Mutating a minibinder against a Shewanella DUF3081 protein

The target is a DUF3081 family protein from Shewanella, possibly a single domain of it.

Target sequence: MKNEIDIQWVLRVVNKINAEGEKLDGGYKLNGLTVTSDLEGYNISIEDGRCSLHIGFHNVYDFDYPDASAIENFMARMRQVASSTAD

Starting binder sequence: SEEELKEIARRIEELVKEFAEKEKELEELIAEVEDPKLAEKAAFVLELQSLSVEIAINDPDIAINENTVDQLQRNVDILNHQINKVKEKLAQ

Backbone model:
Amino acid sequence: MKNEIDIQWVLRVVNKINAEGEKLDGGYKLNGLTVTSDLEGYNISIEDGRCSLHIGFHNVYDFDYPDASAIENFMARMRQVASSTAD
Amino acid sequence: SEEELKEIARRIEELVKEFAEKEKELEELIAEVEDPKLAEKAAFVLELQSLSVEIAINDPDIAINENTVDQLQRNVDILNHQINKVKEKLAQ
């Protein structure tokens, strides 16, 4: 992903998933996105089954994906969460 | 129920206050750290947690539910963990 990812925007999505998502062992899931984090506070991961976005100490953004369409689908899910409102 | 929402809101308010206290405590401890790697790691955790909480509490659509309480409690617990780690290193 290019330099267009904003950490504040990503954390807004993370916060919505954590607040509104389905609670799982070790994380929360909403709109096909699963958020997990470590207990030490160094790492946050967001995954949709094909893509992983990691926020961590040495790599603020580390994006793992198989192809460009996987990125597009992942970002579409992220944008849907970002634009949604709680009922 | 109205009573449940008031209690959840009260717990959220308490956790936000506790978080602010732990922010200040950790910030002060980091200023005492001589090891630059330890200071950098603790500062990163402080920044990440503080930004996460700030975004949550400034969101007009914040969900008043147990998930929000759990996340704020987790934010506090992470700061406490870092505070304890730094205190242990300073005592050495």

Every structure and result below reflects a computer model's view of the interface, and none is a laboratory measurement.

Binder L48 rests against target L11 and I44, and binder I78 against target G41. Is L48T with I78F predicted to help, hurt or be neutral?

Result: It hurts badly. The model cannot place this variant on the target with confidence. Threonine may give up nonpolar contact, or phenylalanine may crowd the target backbone, but their effects cannot be separated.

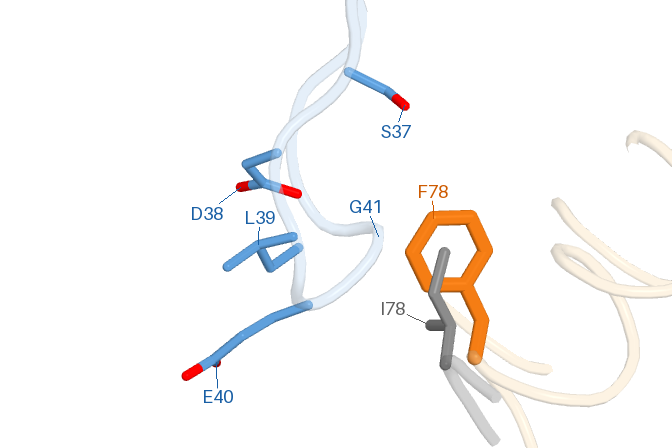
The I78F site with target S37 through G41, showing the old side chain in gray, the new one in orange and target residues in blue. These views use one predicted model apiece and draw its polar contacts as dashes; the discussion ignores those that don't recur across predictions.

Binder S52 hydrogen bonds to target N15 through both backbone and side chain. Does S52A leave predicted binding intact?

Result: Yes, and it improves it, so S52A joins the parent sequence, the best design so far. Only the backbone bond remains. The hydroxyl seems dispensable, and alanine's preference for helices may steady the binder's second helix.

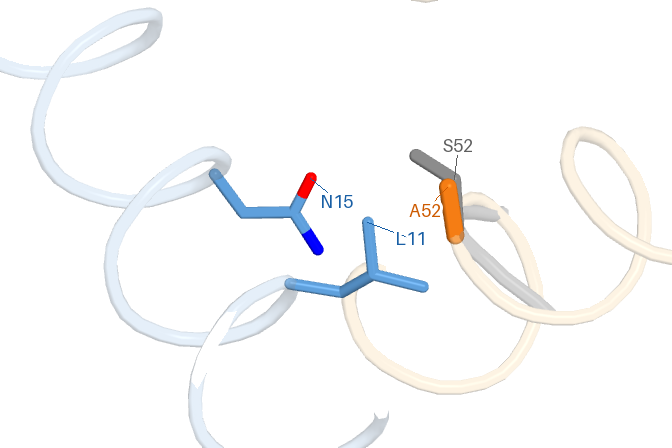
S52A beside target L11 and N15.

Binder K41 lies against target Y42 and F57, while binder T68 only grazes target A19. Is the K41I and T68D variant expected to bind more tightly than the parent sequence?

Result: No, predicted binding is far weaker, and no reliable docking emerges. With no new contacts to inspect, either mutation could be responsible.

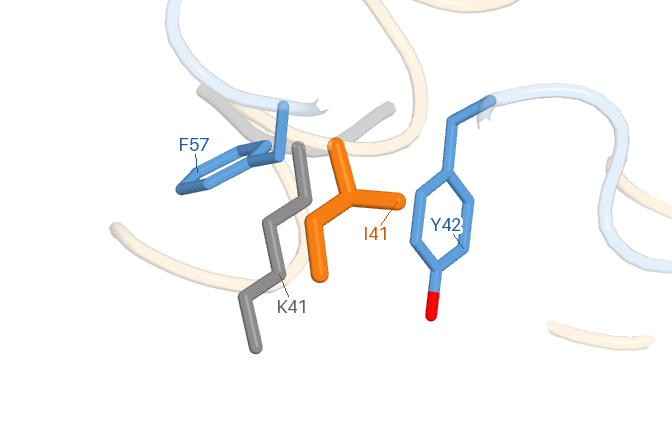
K41I beside target Y42 and F57.

The ring of binder F44 sits against target Y42, G56 and F57. Does F44L make the binder stick better in the model?

Result: No, it makes modelled binding much worse. Leucine reaches target F57 and H58 but leaves Y42 and G56. Binder E40 also loses target F57, and binder K85 loses its bond to target Y42, although new polar contacts form with target E40. This patch probably needs a broad aromatic ring.

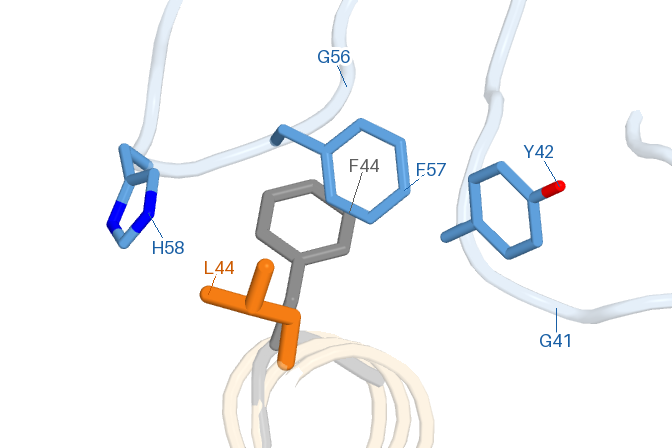
F44L among target Y42, G56, F57 and H58.

Binder D61, in a loop, brushes target R12, T85 and A86, and binder I78, in the third helix, meets target G41. Is the D61E and I78V variant predicted to be at least as good as the parent sequence?

Result: No, it falls far short. E61 skims target K16 and T85, and V78 shifts to target L39. Losing the fit against G41 may matter, but these modest contact changes do not clearly explain so large a drop.

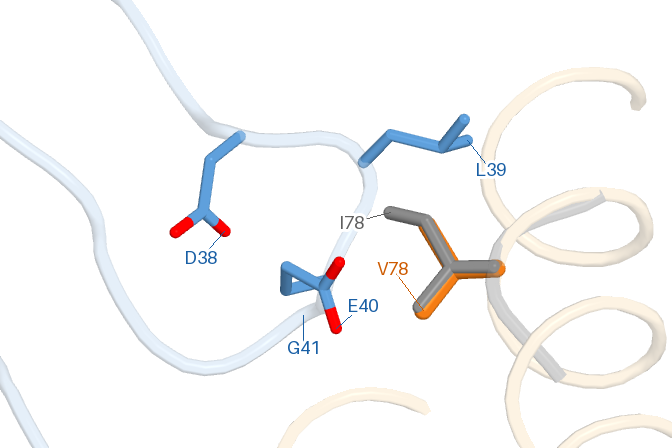
I78V beside target D38 through G41.

Binder R74 hydrogen bonds to the backbone and side chain of target S37. How does R74E rate in the prediction: helpful, harmful or neutral?

Result: Harmful. Glutamate still bonds to S37 but loses the link to its backbone. It also brings negative charge near target D38, which is probably unfavorable.

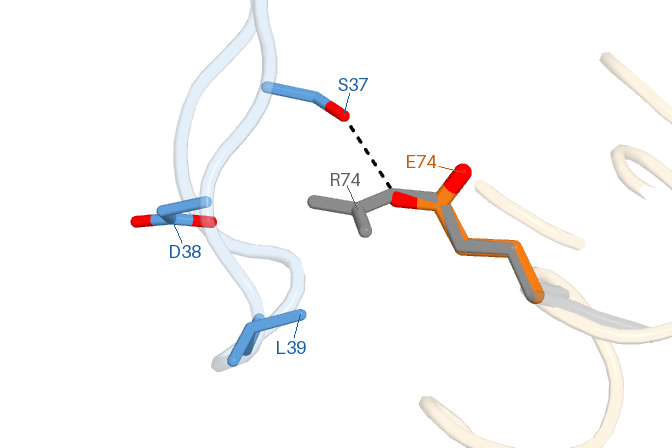
R74E beside target S37, D38 and L39.

Binder F44 covers target Y42, G56 and F57, and binder L51, further along the same helix, touches target Q8 and L11. Does F44Y with L51I preserve computed binding?

Result: No, it impairs it severely. Y44 keeps the ring contacts and adds hydrogen bonds to the backbone of target Y42 and G56, while I51 retains L11 but loses Q8. Isoleucine, which branches close to the backbone, may fit poorly, though this pair alone cannot settle the cause.

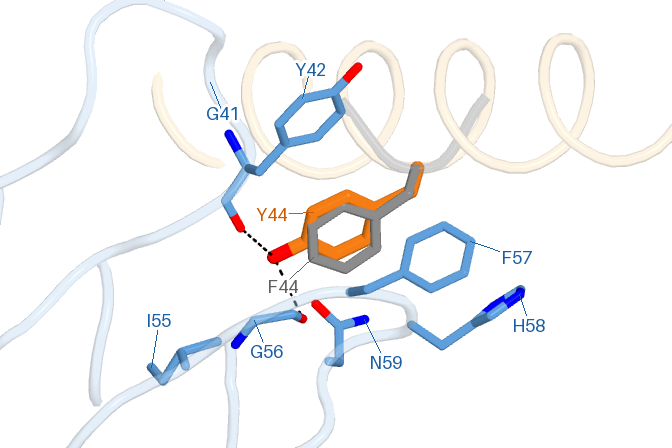
F44Y among target G41, Y42 and I55 through N59.

Binder R74 still reaches target S37 in the parent sequence. Is the R74W variant predicted to bind more tightly?

Result: No, predicted binding is essentially unchanged, and arginine stays. Tryptophan bonds to S37 and leans on target D38 and L39. Since a large neutral residue serves as well, positive charge appears unnecessary here.

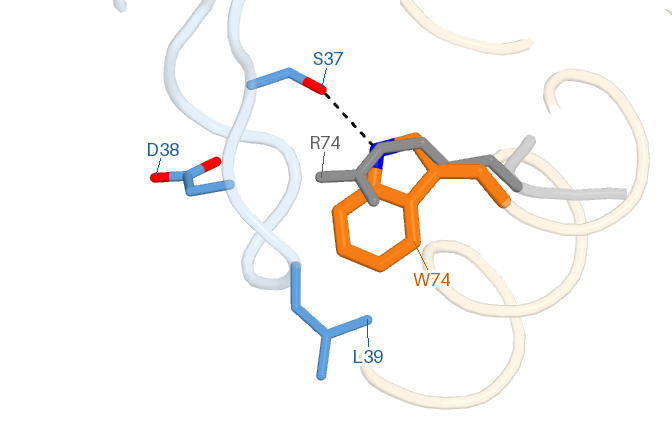
R74W beside target S37, D38 and L39.

Binder K41 contacts target Y42 and F57, and binder Q71 touches and hydrogen bonds to target N18. Does K41R with Q71M give a better modelled hold on the target?

Result: Yes, predicted binding improves, and both mutations enter the parent sequence. R41 keeps the same partners, while M71 trades the hydrogen bond for a fit against target N15 and N18. Binder D61 gains a salt bridge to target R12, binder I62 meets target A19, and binder R74 switches from target S37 to Y28. Flexible, nonpolar methionine may seat the binder better along the target helix.

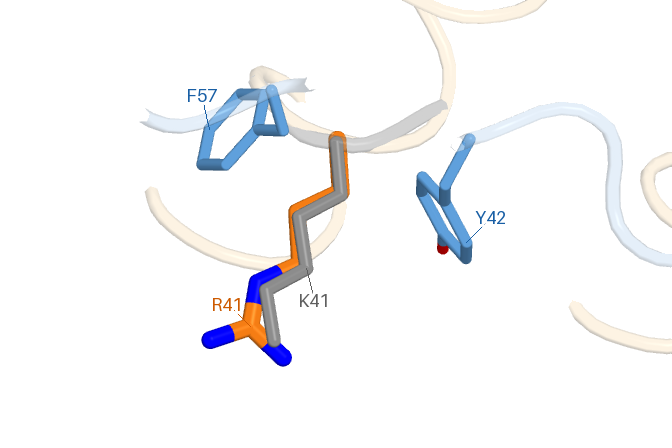
K41R beside target Y42 and F57.

Binder L48 touches target L11, and binder R74 now lies against and bonds to target Y28. Is the L48K and R74A variant expected to at least match the parent sequence?

Result: No, it misses by a wide margin. K48 leaves L11 to bond with the backbone of target G41 and Y42, and A74 makes no consistent contact. Burying a charge in a nonpolar site is a plausible cost, but shortening residue 74 may contribute too.

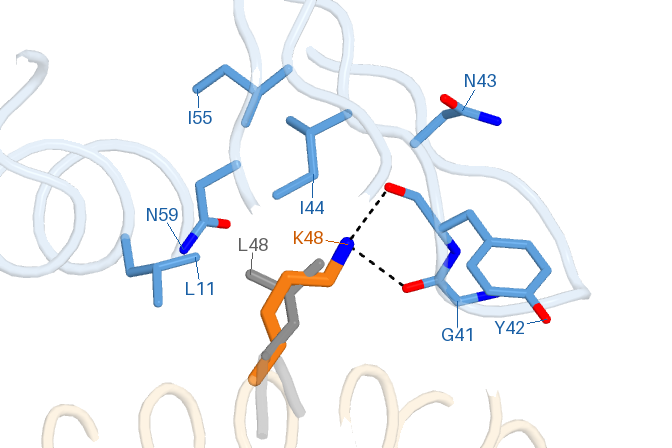
L48K among target L11, G41, Y42 and I44.

Binder R41 lies across target Y42 and F57. Is the reversion R41K predicted to help, hurt or be neutral?

Result: Neutral, so the parent sequence keeps arginine. Lysine touches the same rings, which suggests that either long, basic side chain works and that Q71M supplies the earlier gain.

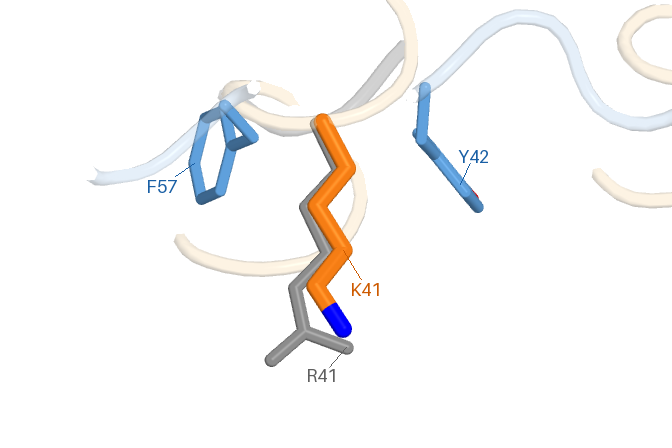
R41K beside target Y42 and F57.

Binder A56 makes only glancing contact with target N15. Does A56N leave modelled binding intact?

Result: No, it impairs it. Asparagine engages N15 no more than alanine does, and binder I62 loses contact with target A19. A larger residue less suited to helices may disturb the neighboring binder loop.

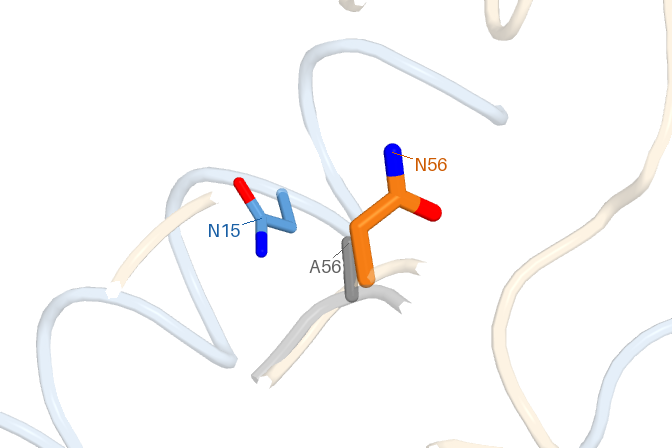
A56N beside target N15.

Binder I55 nestles among target Q8, L11 and R12, while binder A63, in the loop, skims target A19, E20 and A86. Is the I55V and A63D variant computed to bind more tightly than the parent sequence?

Result: No, computed binding is weaker. V55 loses L11, although binder A52 now touches it, and D63 sits against the similarly charged target E20. Shorter reach and charge repulsion are both plausible causes.

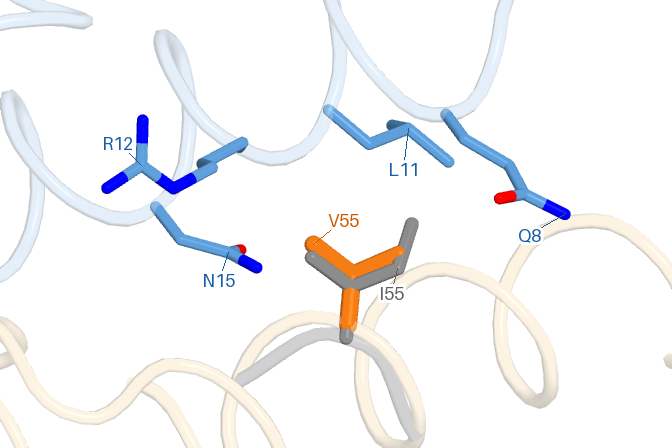
I55V among target Q8, L11, R12 and N15.

Binder F44 rests on target Y42, G56 and F57, and binder Q82 bonds to the backbone of target E40. Does F44Q with Q82M make the binder stick better in the prediction?

Result: No, it makes predicted binding worse. Q44 keeps F57 and bonds to target H58 but gives up Y42 and G56, while M82 exchanges the backbone bond for contact with Y42. Binder E40 and R41 both lose target F57. As with F44L, the missing ring is a likely cause, though Q82M may also affect the outcome.

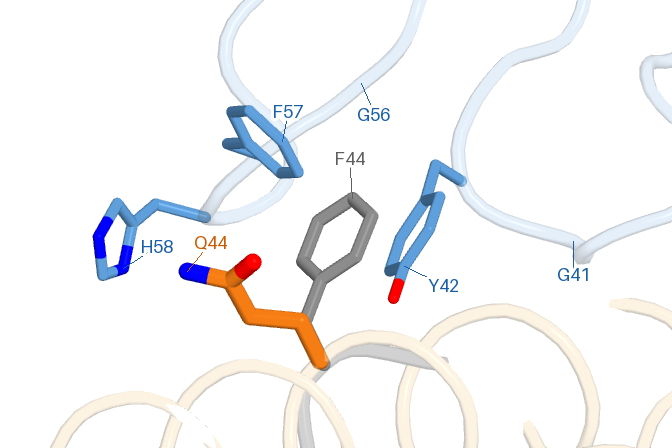
F44Q among target Y42, G56, F57 and H58.

F44Y alone adds a hydroxyl to the binder ring that meets target Y42, G56 and F57. Is this variant predicted to be at least as good as the parent sequence?

Result: Yes, it matches it, and phenylalanine stays. Tyrosine keeps those contacts, reaches target H58 and N59, and bonds to the backbone of Y42 and G56. These bonds may merely repay the cost of taking the hydroxyl out of water. The result points to L51I as the harmful half of the earlier pair, although the parent sequence has since changed.

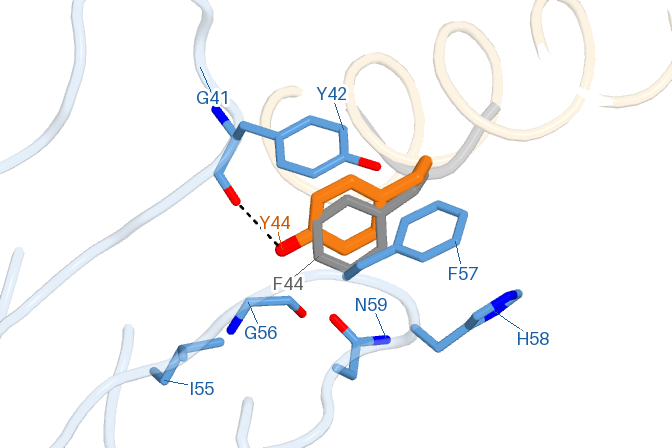
F44Y with target Y42, G56, F57, H58 and N59.

Binder Q49 lightly brushes target G41, and binder Q82 bonds to the backbone of target E40. How does Q49N with Q82H rate in the model: helpful, harmful or neutral?

Result: Neutral, and neither is carried forward. N49 bonds to the backbone of G41, and H82 keeps the E40 bond while touching target Y42. Binder V45 loses target G41, so gains and losses may cancel.

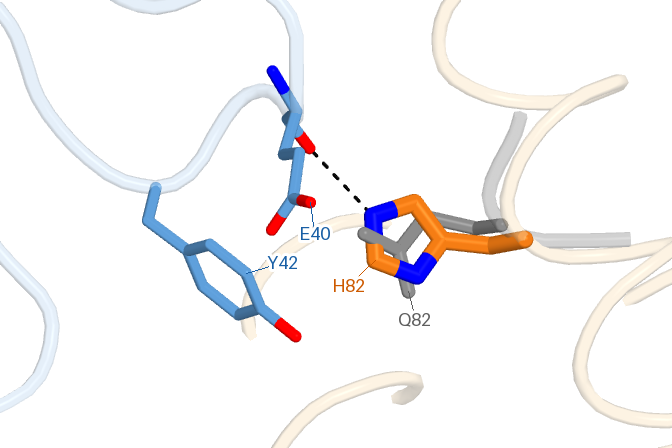
Q82H beside target E40 and Y42.

Binder I55 touches target Q8, L11 and R12, and binder D59, in the loop, forms a salt bridge with that same R12. Does I55F with D59E preserve predicted binding?

Result: No, it impairs it greatly. F55 keeps the same partners, but E59 moves its salt bridge to target K16. Binder D61 also loses its bridge to R12, and binder L51 loses Q8. The longer acid may disrupt the charge pairing, or the bulky ring may displace its neighbors.

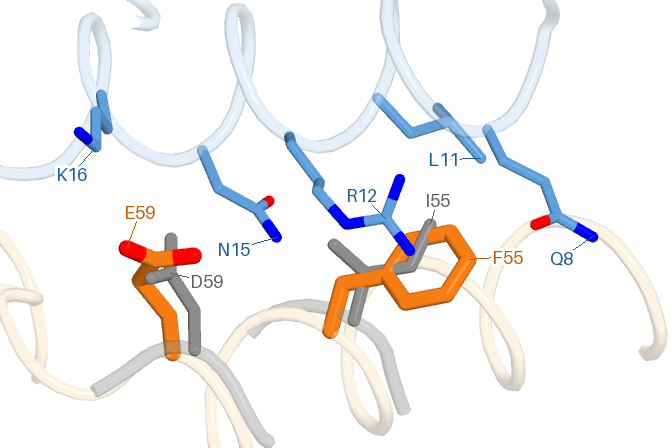
I55F and D59E among target Q8, L11, R12, N15 and K16.

The best design overall carries S52A, K41R and Q71M. It is predicted to bind far better than the starting sequence, and its interface is modelled with confidence.

Final binder sequence: SEEELKEIARRIEELVKEFAEKEKELEELIAEVEDPKLAERAAFVLELQSLAVEIAINDPDIAINENTVDMLQRNVDILNHQINKVKEKLAQ

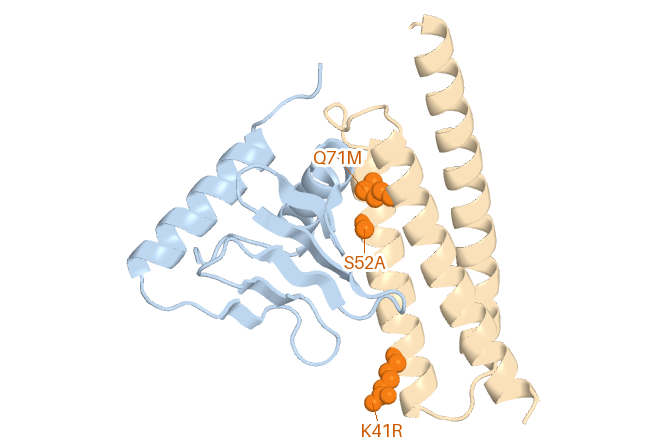
The whole final complex, with the target in pale blue, the binder in pale orange and the side chains that differ from the start as orange spheres.

What does this target want from a binder? Along the binder's second helix, the predictions favor an aromatic ring at 44, phenylalanine or tyrosine, against target Y42, G56 and F57, with lysine or arginine beside it at 41. They also favor keeping binder L48, L51 and I55 as a nonpolar surface around target L11, though that evidence comes from paired mutations. Facing target N15, alanine fares better than serine at binder position 52 and asparagine at 56.

In the binder's loop and third helix, the favored design pairs D59 and D61 with target R12 and lays M71 against target N15 and N18. Binder position 74 accepts arginine or tryptophan. The predictions argue against removing the ring at 44 or placing an acid at 74 and, less certainly, against a charge at 48 or an acid near target E20. Extra hydrogen bonds alone bring no reliable gain in predicted binding, and a close fit appears to matter more.